Engineer: This site on an SRPBCC family protein is mostly loop and rich in acidic side chains, with an arginine, a histidine and a phenylalanine among them. How does a binder pair with those charged groups well enough to displace their water?

The target sequence is: MHRRVEVHGAVSPEVAWTRYERFDAWPGWAPHIRRVEADGEVIHPGARGTVHGPAGLRVPFRIDSVDPARCTWSWTVWVPGSRLILFHDLAAEGTGTRAGVDLDGPAALVAPYAPFTRWPLRRLVRPAGD

The starting nanobody is: QVQLVESGGGMVQPGGSLRLSCAASGFTFSNYGMAWVRRAPGKGPEWVSTIRAVEGTTYYADSVKGRFTISRDNAKNTLYLQMNSLKPEDTALYYCARDKGISGFGGLEGLAYWGQGTQVTVSS

In silico complex, binder last:
């Protein structure tokens, strides 16, 4: 199953990109992420890690691609018996940013998760302190 | 190939100073935290200091706090250790290592790609 989600927010693409590229910034815009363990401190192709979520949930991941010039990156996350591939993009929209994500994986994962992603994505592109 | 090459070691008297350097190649230096580790004669490795890639936050072992300063120059792919007020107990082979860096500081866990080391000898 493939789904796309888009949101718009007031911060610039450069600010939103900084929030994506720093692993330690992820809990700040994605509150369902409690902490991240990863290879290195900045996303890069081939980096592996684990997202720690609520209730002790651990989600292994691999960063697949990073293109800072195009503001795109992608990663694979593993859940028991399955995986999800996410492709992220940012584009300037007015004085702010359109943030998009494409989700690819089993329908049982993608269908419920896709609408949920609007929450962290809106936080990604909102001004600090909002 | 990830390579780390330490230099700047030598012999100094107690109370003296040295500056160690670590030249990094084969990876994007600015993506990783970096650490200094030392091995004294007849002992296992001891973590000395860590510097993060993001924001440059620094951490020190209690035994070197206030005397040693870790720094990095991302434009030159180089890690530094300024060692002041040196003591005979600081005599060791000093290594730099690449740090995983996201969780847990002040340990050998997550350190990789150690160089060959540079010898520091503090004696009268």
């Amino acid at each position: 199953m493939h789904r796309r989600v888009e949101v718009h927010g007031a911060v610039s693409p450069e600010v939103a990109w900084t929030r994506y590229e720093r692993f330690d910034a992820w809990p700040g815009w994605a509150p369902h992420i409690r902490r991240v363990e990863a290879d290195g401190e900045v996303i890069h192709p081939g980096a592996r890690g684990t997202v720690h979520g609520p209730a002790g949930l651990r989600v292994p991941f691999r960063i697949d691609s990073v293109d800072p010039a195009r503001c795109t990156w992608s990663w694979t996350v593993w859940v028991p018996g399955s995986r999800l591939i996410l492709f992220h993009d940012l584009a300037a929209e007015g004085t702010g940013t359109r943030a998009g994500v494409d989700l690819d994986g089993p329908a049982a994962l993608v269908a419920p998760y896709a609408p949920f992603t609007r929450w962290p994505l809106r936080r990604l592109v909102r001004p600090a302190g909002d | 190939q990830v390579q780390l090459v330490e230099s700047g070691g030598g012999m100094v008297q107690p109370g003296g100073s040295l500056r160690l350097s670590c030249a990094a190649s084969g990876f994007t230096f600015s993506n990783y935290g970096m650490a200094w580790v030392r091995r004294a004669p007849g002992k296992g490795p001891e973590w000395v200091s860590t510097i993060r890639a993001v924001e440059g936050t620094t951490y020190y072992a209690d035994s070197v706090k206030g005397r040693f300063t870790i720094s990095r120059d991302n434009a030159k792919n180089t890690l530094y250790l300024q060692m002041n007020s040196l003591k005979p107990e600081d005599t060791a082979l000093y290594y730099c290592a690449r740090d995983k860096g996201i969780s847990g500081f002040g340990g050998l866990e997550g350190l990789a790609y150690w160089g060959q080391g540079t010898q520091v000898t503090v004696s009268s």

Analyst: Every structure and effect on binding here is computed, not measured. Numbering runs sequentially along each chain, without an antibody scheme.

The starting interface centers on target Glu41, which hydrogen-bonds to the backbone of binder Asn31 and Gly33 in CDR1 and of Ala53 and Val54 in CDR2. Binder Arg52 forms salt bridges with target Asp24 and Glu41, while binder Glu55 pairs with target Arg22. Binder Tyr32 lies against target Asp39, Gly40 and His44, and Ile102 in CDR3 rests on target Phe23 and Glu41. This design is our initial reference, the best so far, on which each step is made.

Engineer: What does Val54Glu do in CDR2?

Analyst: Predicted affinity falls. Valine packs against target Arg22 while its backbone bonds to Glu41, and the mutant has no reliable placement. Glutamate could in principle pair with the arginine, but the nearby target acids Asp24 and Glu41 may repel it.

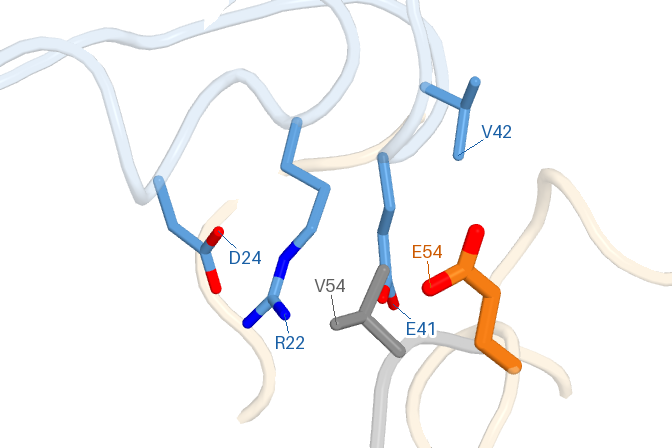
Val54Glu overlaid on the earlier pose near target Arg22, Asp24 and Glu41, with the old side chain gray, the new one orange and target residues blue. The close-ups each come from a single predicted structure, whose polar contacts are dashed; some don't hold up in repeat predictions, and the text doesn't count them.

Engineer: What about Asn31Tyr, Arg52Tyr, Lys100Asp and Ile102Asp together?

Analyst: Predicted affinity falls, and no dependable pose emerges. Tyrosine cannot reproduce the salt bridges of binder Arg52, and aspartate is a poor substitute for the isoleucine against target Phe23. Binder Lys100 only grazes target Ala38 to Gly40, but reversing its charge adds another acid near an acidic loop. No single mutation can be blamed.

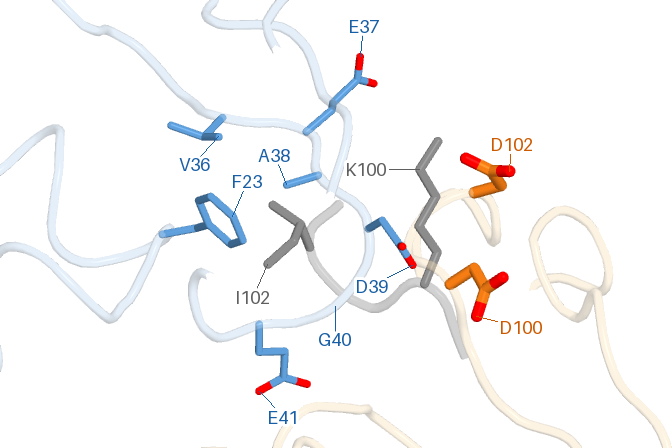
Ile102Asp and Lys100Asp overlaid on the earlier pose, with target Phe23, Asp39 and Glu41.

Engineer: How does Gly33Ser fare in CDR1?

Analyst: It brings a fall in predicted affinity. The glycine backbone hydrogen-bonds to target Glu41, whereas the serine variant cannot be placed with confidence. Even a small side chain may crowd that approach or alter the backbone's preferred shape.

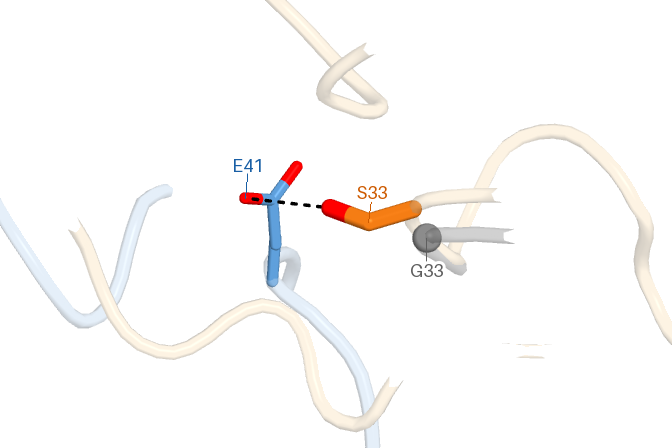
Gly33Ser beside target Glu41.

Engineer: And Asn31Asp, in the same loop?

Analyst: Here too predicted affinity falls, leaving the pose uncertain. Asparagine bonds to target Glu41 backbone to backbone, which aspartate could also do. Since the side chains are so similar in shape, the added negative charge is the likely problem.

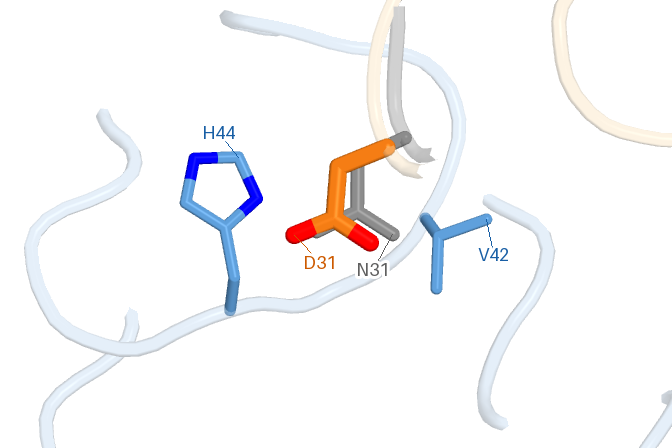
Asn31Asp with target Val42 and His44.

Engineer: What happens with Tyr32Arg?

Analyst: Predicted affinity falls below the reference. Tyrosine lies against target Asp39, Gly40 and His44, hydrogen-bonding to the aspartate and histidine. Arginine yields no settled pose, which suggests that a complementary charge cannot replace the fit of the ring and its hydroxyl.

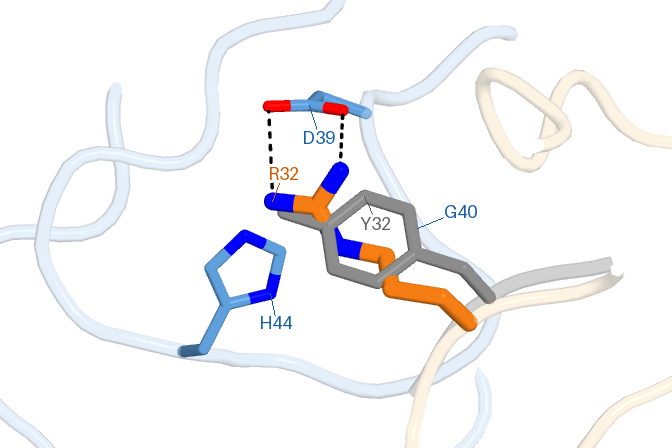
Tyr32Arg with target Asp39, Gly40 and His44.

Engineer: The next step combines Tyr32Ser, Arg52His, Ala53His and Glu55Gln. What follows?

Analyst: A fall in predicted affinity, with no trustworthy placement. Serine removes the ring at binder position 32, while mostly neutral histidine and neutral glutamine give up the charges that pair with target Asp24, Glu41 and Arg22. Histidine at 53 also adds bulk where alanine fits against Glu41. Any of these could contribute.

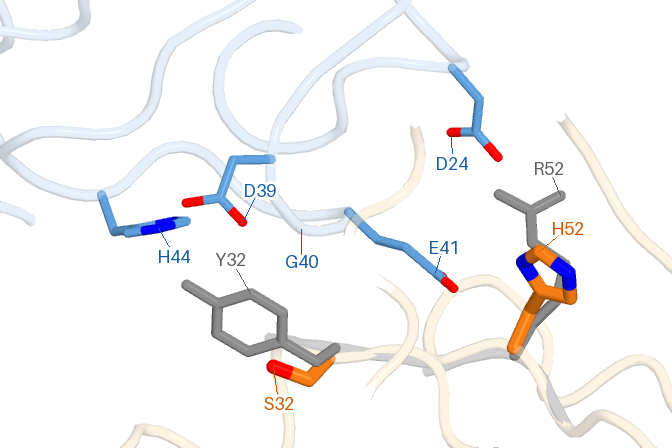
Arg52His and Tyr32Ser overlaid on the earlier pose, with target Asp24, Asp39, Glu41 and His44.

Engineer: How about Ser30Gly, Tyr32Asn, Ile102Met and Ser103Phe?

Analyst: With this set, predicted affinity falls. In the reference, binder Ser30 has no lasting contact and Ser103 only brushes target Arg35. Replacing the tyrosine, or the isoleucine on target Phe23 and Glu41, therefore seems the likelier cost, but the mutations come together and the new pose is unresolved.

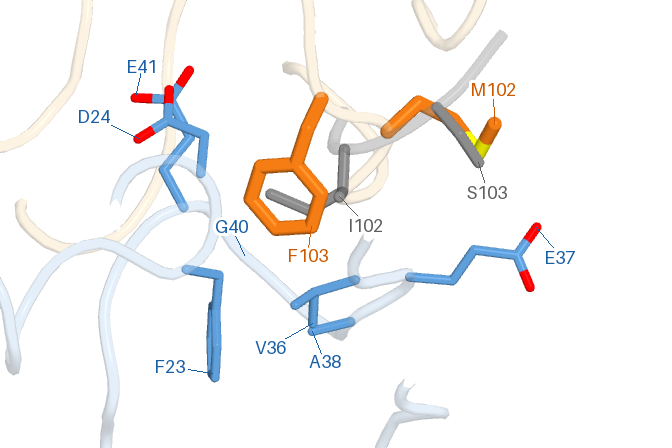
Ile102Met and Ser103Phe with target Phe23, Asp24, Val36 and Glu41.

Engineer: Back in CDR2, what does Val54Pro do?

Analyst: Predicted affinity falls, and the binder finds no clear position. Proline lacks a backbone amide hydrogen, so it presumably cannot make the bond that valine makes to target Glu41. Its ring may also reshape the loop.

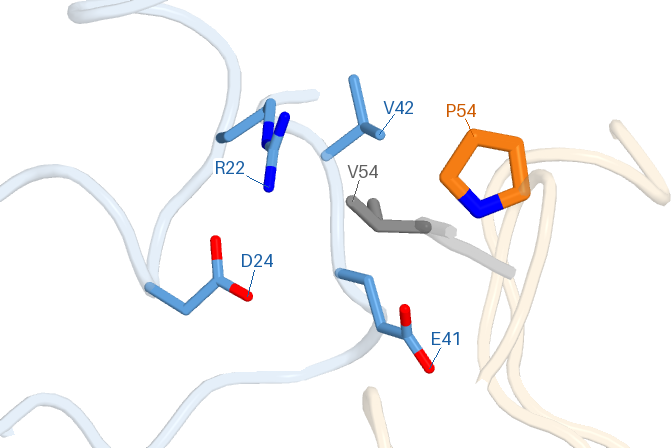
Val54Pro overlaid on the earlier pose, with target Arg22 and Glu41.

Engineer: And an aromatic residue there, Val54Tyr?

Analyst: That also makes predicted affinity fall. No reliable pose shows what replaces the valine's contacts. A ring can lie against target Arg22, but its bulk may pull the binder backbone away from Glu41.

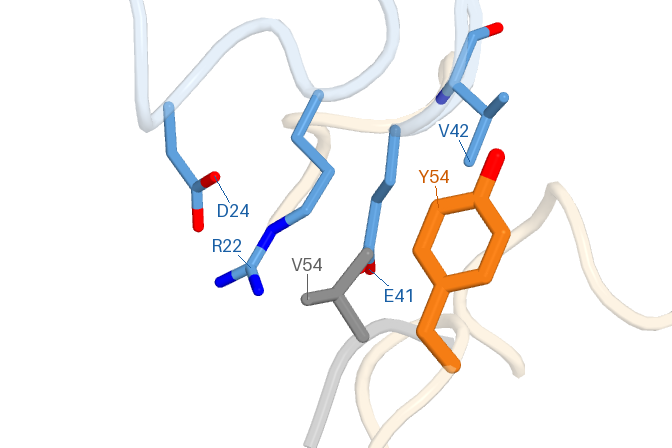
Val54Tyr overlaid on the earlier pose, with target Arg22, Asp24 and Glu41.

Engineer: What about a positive charge, Val54Arg?

Analyst: Predicted affinity again falls, without a convincing pose. Arginine could be attracted to the acids, but it would sit where valine touches target Arg22, a like charge. Taken together, these substitutions suggest that binder position 54 suits a compact, uncharged side chain and a free backbone amide.

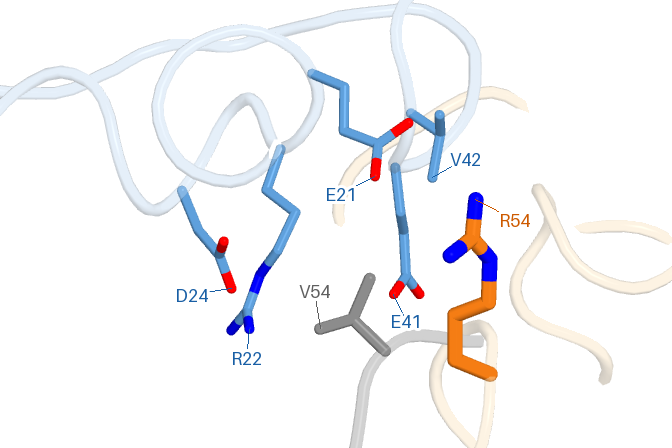
Val54Arg overlaid on the earlier pose, with target Glu21, Arg22, Asp24 and Glu41.

Engineer: What does Ala112Asp do in CDR3?

Analyst: Predicted affinity rises, and this becomes the reference. Alanine has no persistent target contact, and aspartate only brings a like charge near target Asp39, which would normally be unfavorable. The contacts do not explain the gain.

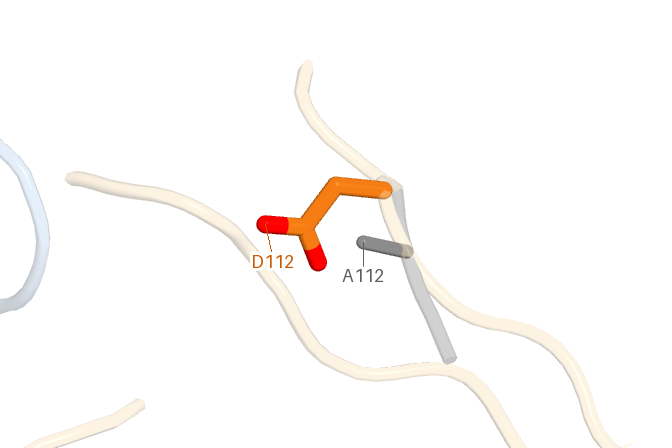
Ala112Asp, with no target residue close enough to draw.

Engineer: With Asp112 carried forward, what about Gly56Asn in CDR2?

Analyst: Predicted affinity is essentially unchanged. Neither glycine nor asparagine engages the target steadily, which fits a neutral result. The mutation is not kept at this step.

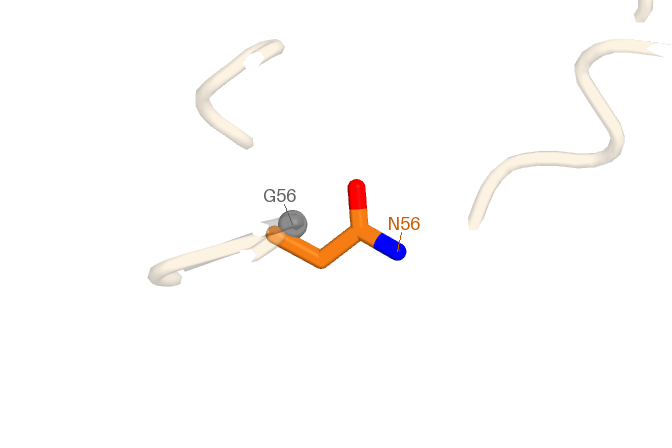
Gly56Asn, with no target residue within drawing range.

Engineer: Suppose Gly56Asn comes with Asp99Phe, Gly106Arg and Gly107Ser in CDR3?

Analyst: Predicted affinity rises sharply, and all four mutations enter the reference. None of these positions has a steady target contact before or after, but other residues adjust. Binder Lys100 gains a salt bridge with target Asp39, binder Glu55 adds packing against target Arg22, and binder Tyr32 loses its hydrogen bond to Asp39.

The effect is probably indirect. Replacing glycines may stiffen CDR3, while removing an aspartate and adding an arginine makes it more positive near an acidic site. Gly56Asn does little alone, which points toward the CDR3 mutations without singling one out.

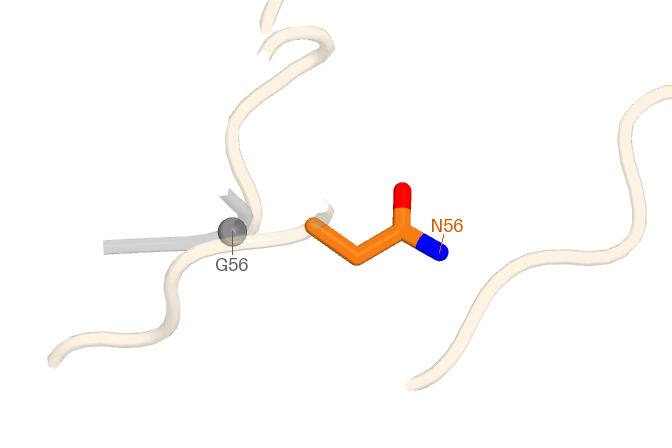
Gly56Asn in the combined variant, with no target residue near enough to draw.

Engineer: From that reference, what do Asn31Tyr, Gly33Arg, Arg52Leu and Val54Tyr do?

Analyst: Predicted affinity falls steeply. Binder Arg33 takes over the salt bridges to target Asp24 and Glu41, while Leu52 hardly reaches Glu41. Binder Tyr31 keeps its backbone bond and its packing on target His44, adding Val42, and binder Tyr54 still lies against target Arg22.

However, binder positions 33 and 54 lose their backbone bonds to Glu41. Binder Tyr32 also stops packing against target Asp39 and His44, as does Glu55 against Arg22. Supplying the same charge pairs from another position apparently cannot make up for the lost fit.

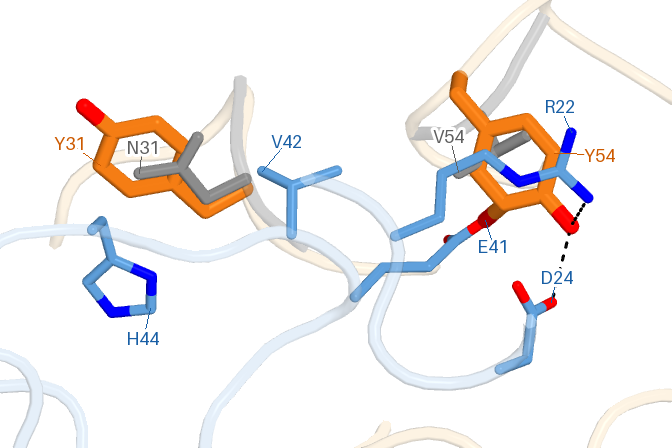
Val54Tyr and Asn31Tyr with target Arg22, Glu41, Val42 and His44.

Engineer: How do Gly33Ser, Arg52Lys, Val54Gln and Phe105Asn fare?

Analyst: There is a large fall in predicted affinity, and no credible pose. All the replaced residues touch target Glu41 in the reference, including Phe105 from CDR3. Lysine keeps the charge but lacks arginine's broad, flat group, which may be needed to span target Asp24 and Glu41. Gly33Ser is unfavorable alone in the starting design, though its share here is unknown.

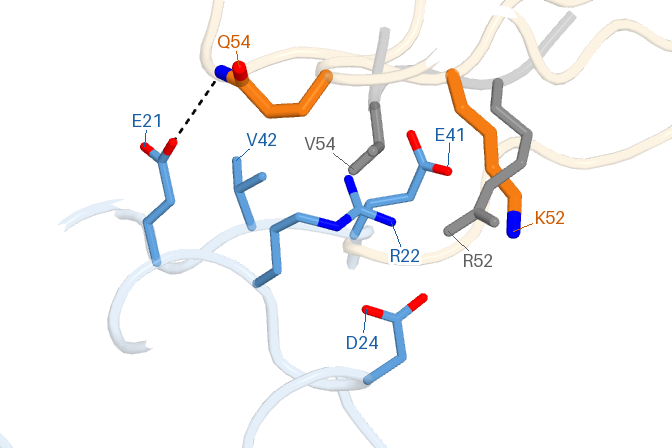
Val54Gln and Arg52Lys with target Arg22, Asp24 and Glu41.

Engineer: What about Asn31His, Glu55Lys, Gly101Lys and Phe105Leu?

Analyst: Predicted affinity falls far below the reference, with the placement in doubt. Lysine at binder position 55 would face target Arg22 with a like charge instead of a salt bridge. Lysine at 101 adds bulk where glycine skims the target loop, and the other mutations alter side chains resting on target His44 and Glu41. Their effects cannot be separated.

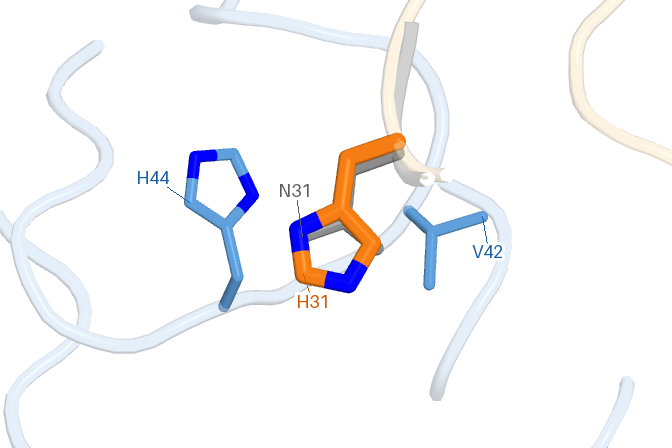
Asn31His with target Val42 and His44.

Engineer: And Ala53Gly, Glu55Val, Lys100Thr and Phe105Arg?

Analyst: The fall in predicted affinity is again large. This step removes the charges that pair with target Arg22 and Asp39, along with the methyl group and aromatic ring that lie against target Glu41. No firm pose results, so the combined loss of pairing and packing is only a plausible cause.

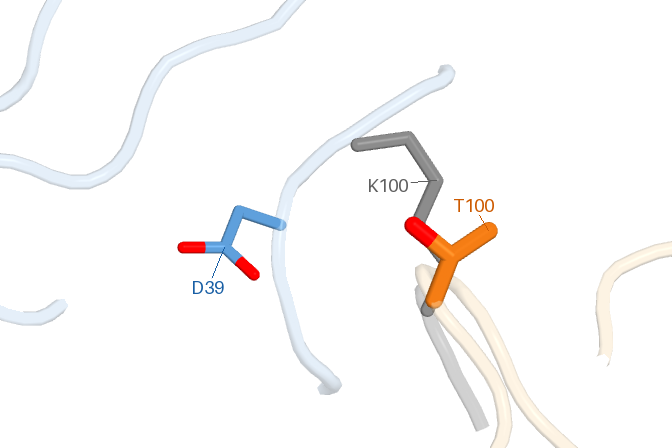
Lys100Thr beside target Asp39.

Engineer: What comes of Glu55Gly, Lys100Ser, Ser103Thr and Leu108Val?

Analyst: Predicted affinity falls. Binder Gly55 loses both the packing and the salt bridge with target Arg22. Binder Ser100 keeps the lysine's backbone bond to target Gly40 but loses the bridge to Asp39. Binder Tyr32 regains its hydrogen bond to Asp39 while ceasing to pack against His44. Positions 103 and 108 have no steady contact either way, so the lost charge pairs are the likeliest explanation.

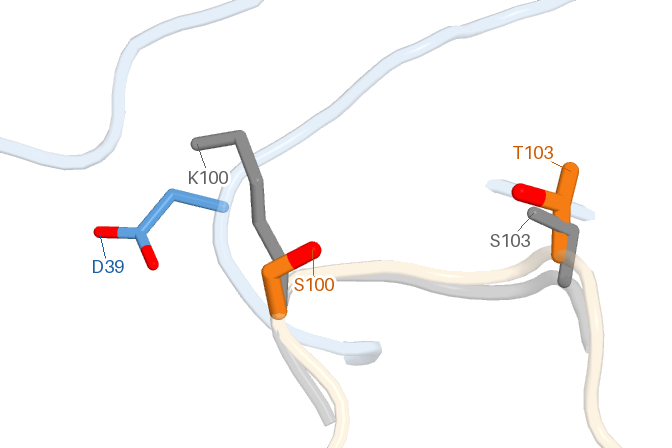
Lys100Ser and Ser103Thr with target Asp39.

Engineer: Which design is best overall?

Analyst: The one carrying Gly56Asn, Asp99Phe, Gly106Arg, Gly107Ser and Ala112Asp. Its predicted affinity is far above that of the start, and its interface is modelled with moderate confidence.

Its sequence is: QVQLVESGGGMVQPGGSLRLSCAASGFTFSNYGMAWVRRAPGKGPEWVSTIRAVENTTYYADSVKGRFTISRDNAKNTLYLQMNSLKPEDTALYYCARFKGISGFRSLEGLDYWGQGTQVTVSS

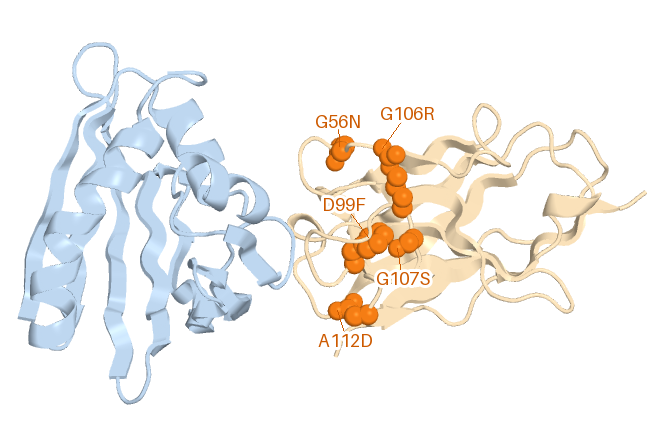
The whole final complex, with the target pale blue, the binder pale orange and side chains that differ from the start as orange spheres.

Engineer: So what does this target want from a binder?

Analyst: The predictions favor a close fit around target Glu41, built on backbone hydrogen bonds from binder positions 31, 33, 53 and 54. That appears to suit neutral asparagine at 31, glycine at 33, alanine at 53 and compact valine at 54. They also favor matched charges: binder Arg52 with target Asp24 and Glu41, binder Glu55 with target Arg22, and binder Lys100 with target Asp39. Packing comes from tyrosine at 32 against target Asp39, Gly40 and His44, and from hydrophobic residues at 102 and 105 around Phe23 and Glu41. Support for positions 52, 53, 55, 100, 102 and 105 rests on contacts and combined mutations, so it is less direct.

The predictions disfavor a side chain at 33, an acid at 31, loss of the ring at 32, and charge, bulk or proline at 54, as well as combinations that break the salt bridges. The computed gains come from keeping this core and changing positions outside it, chiefly in CDR3.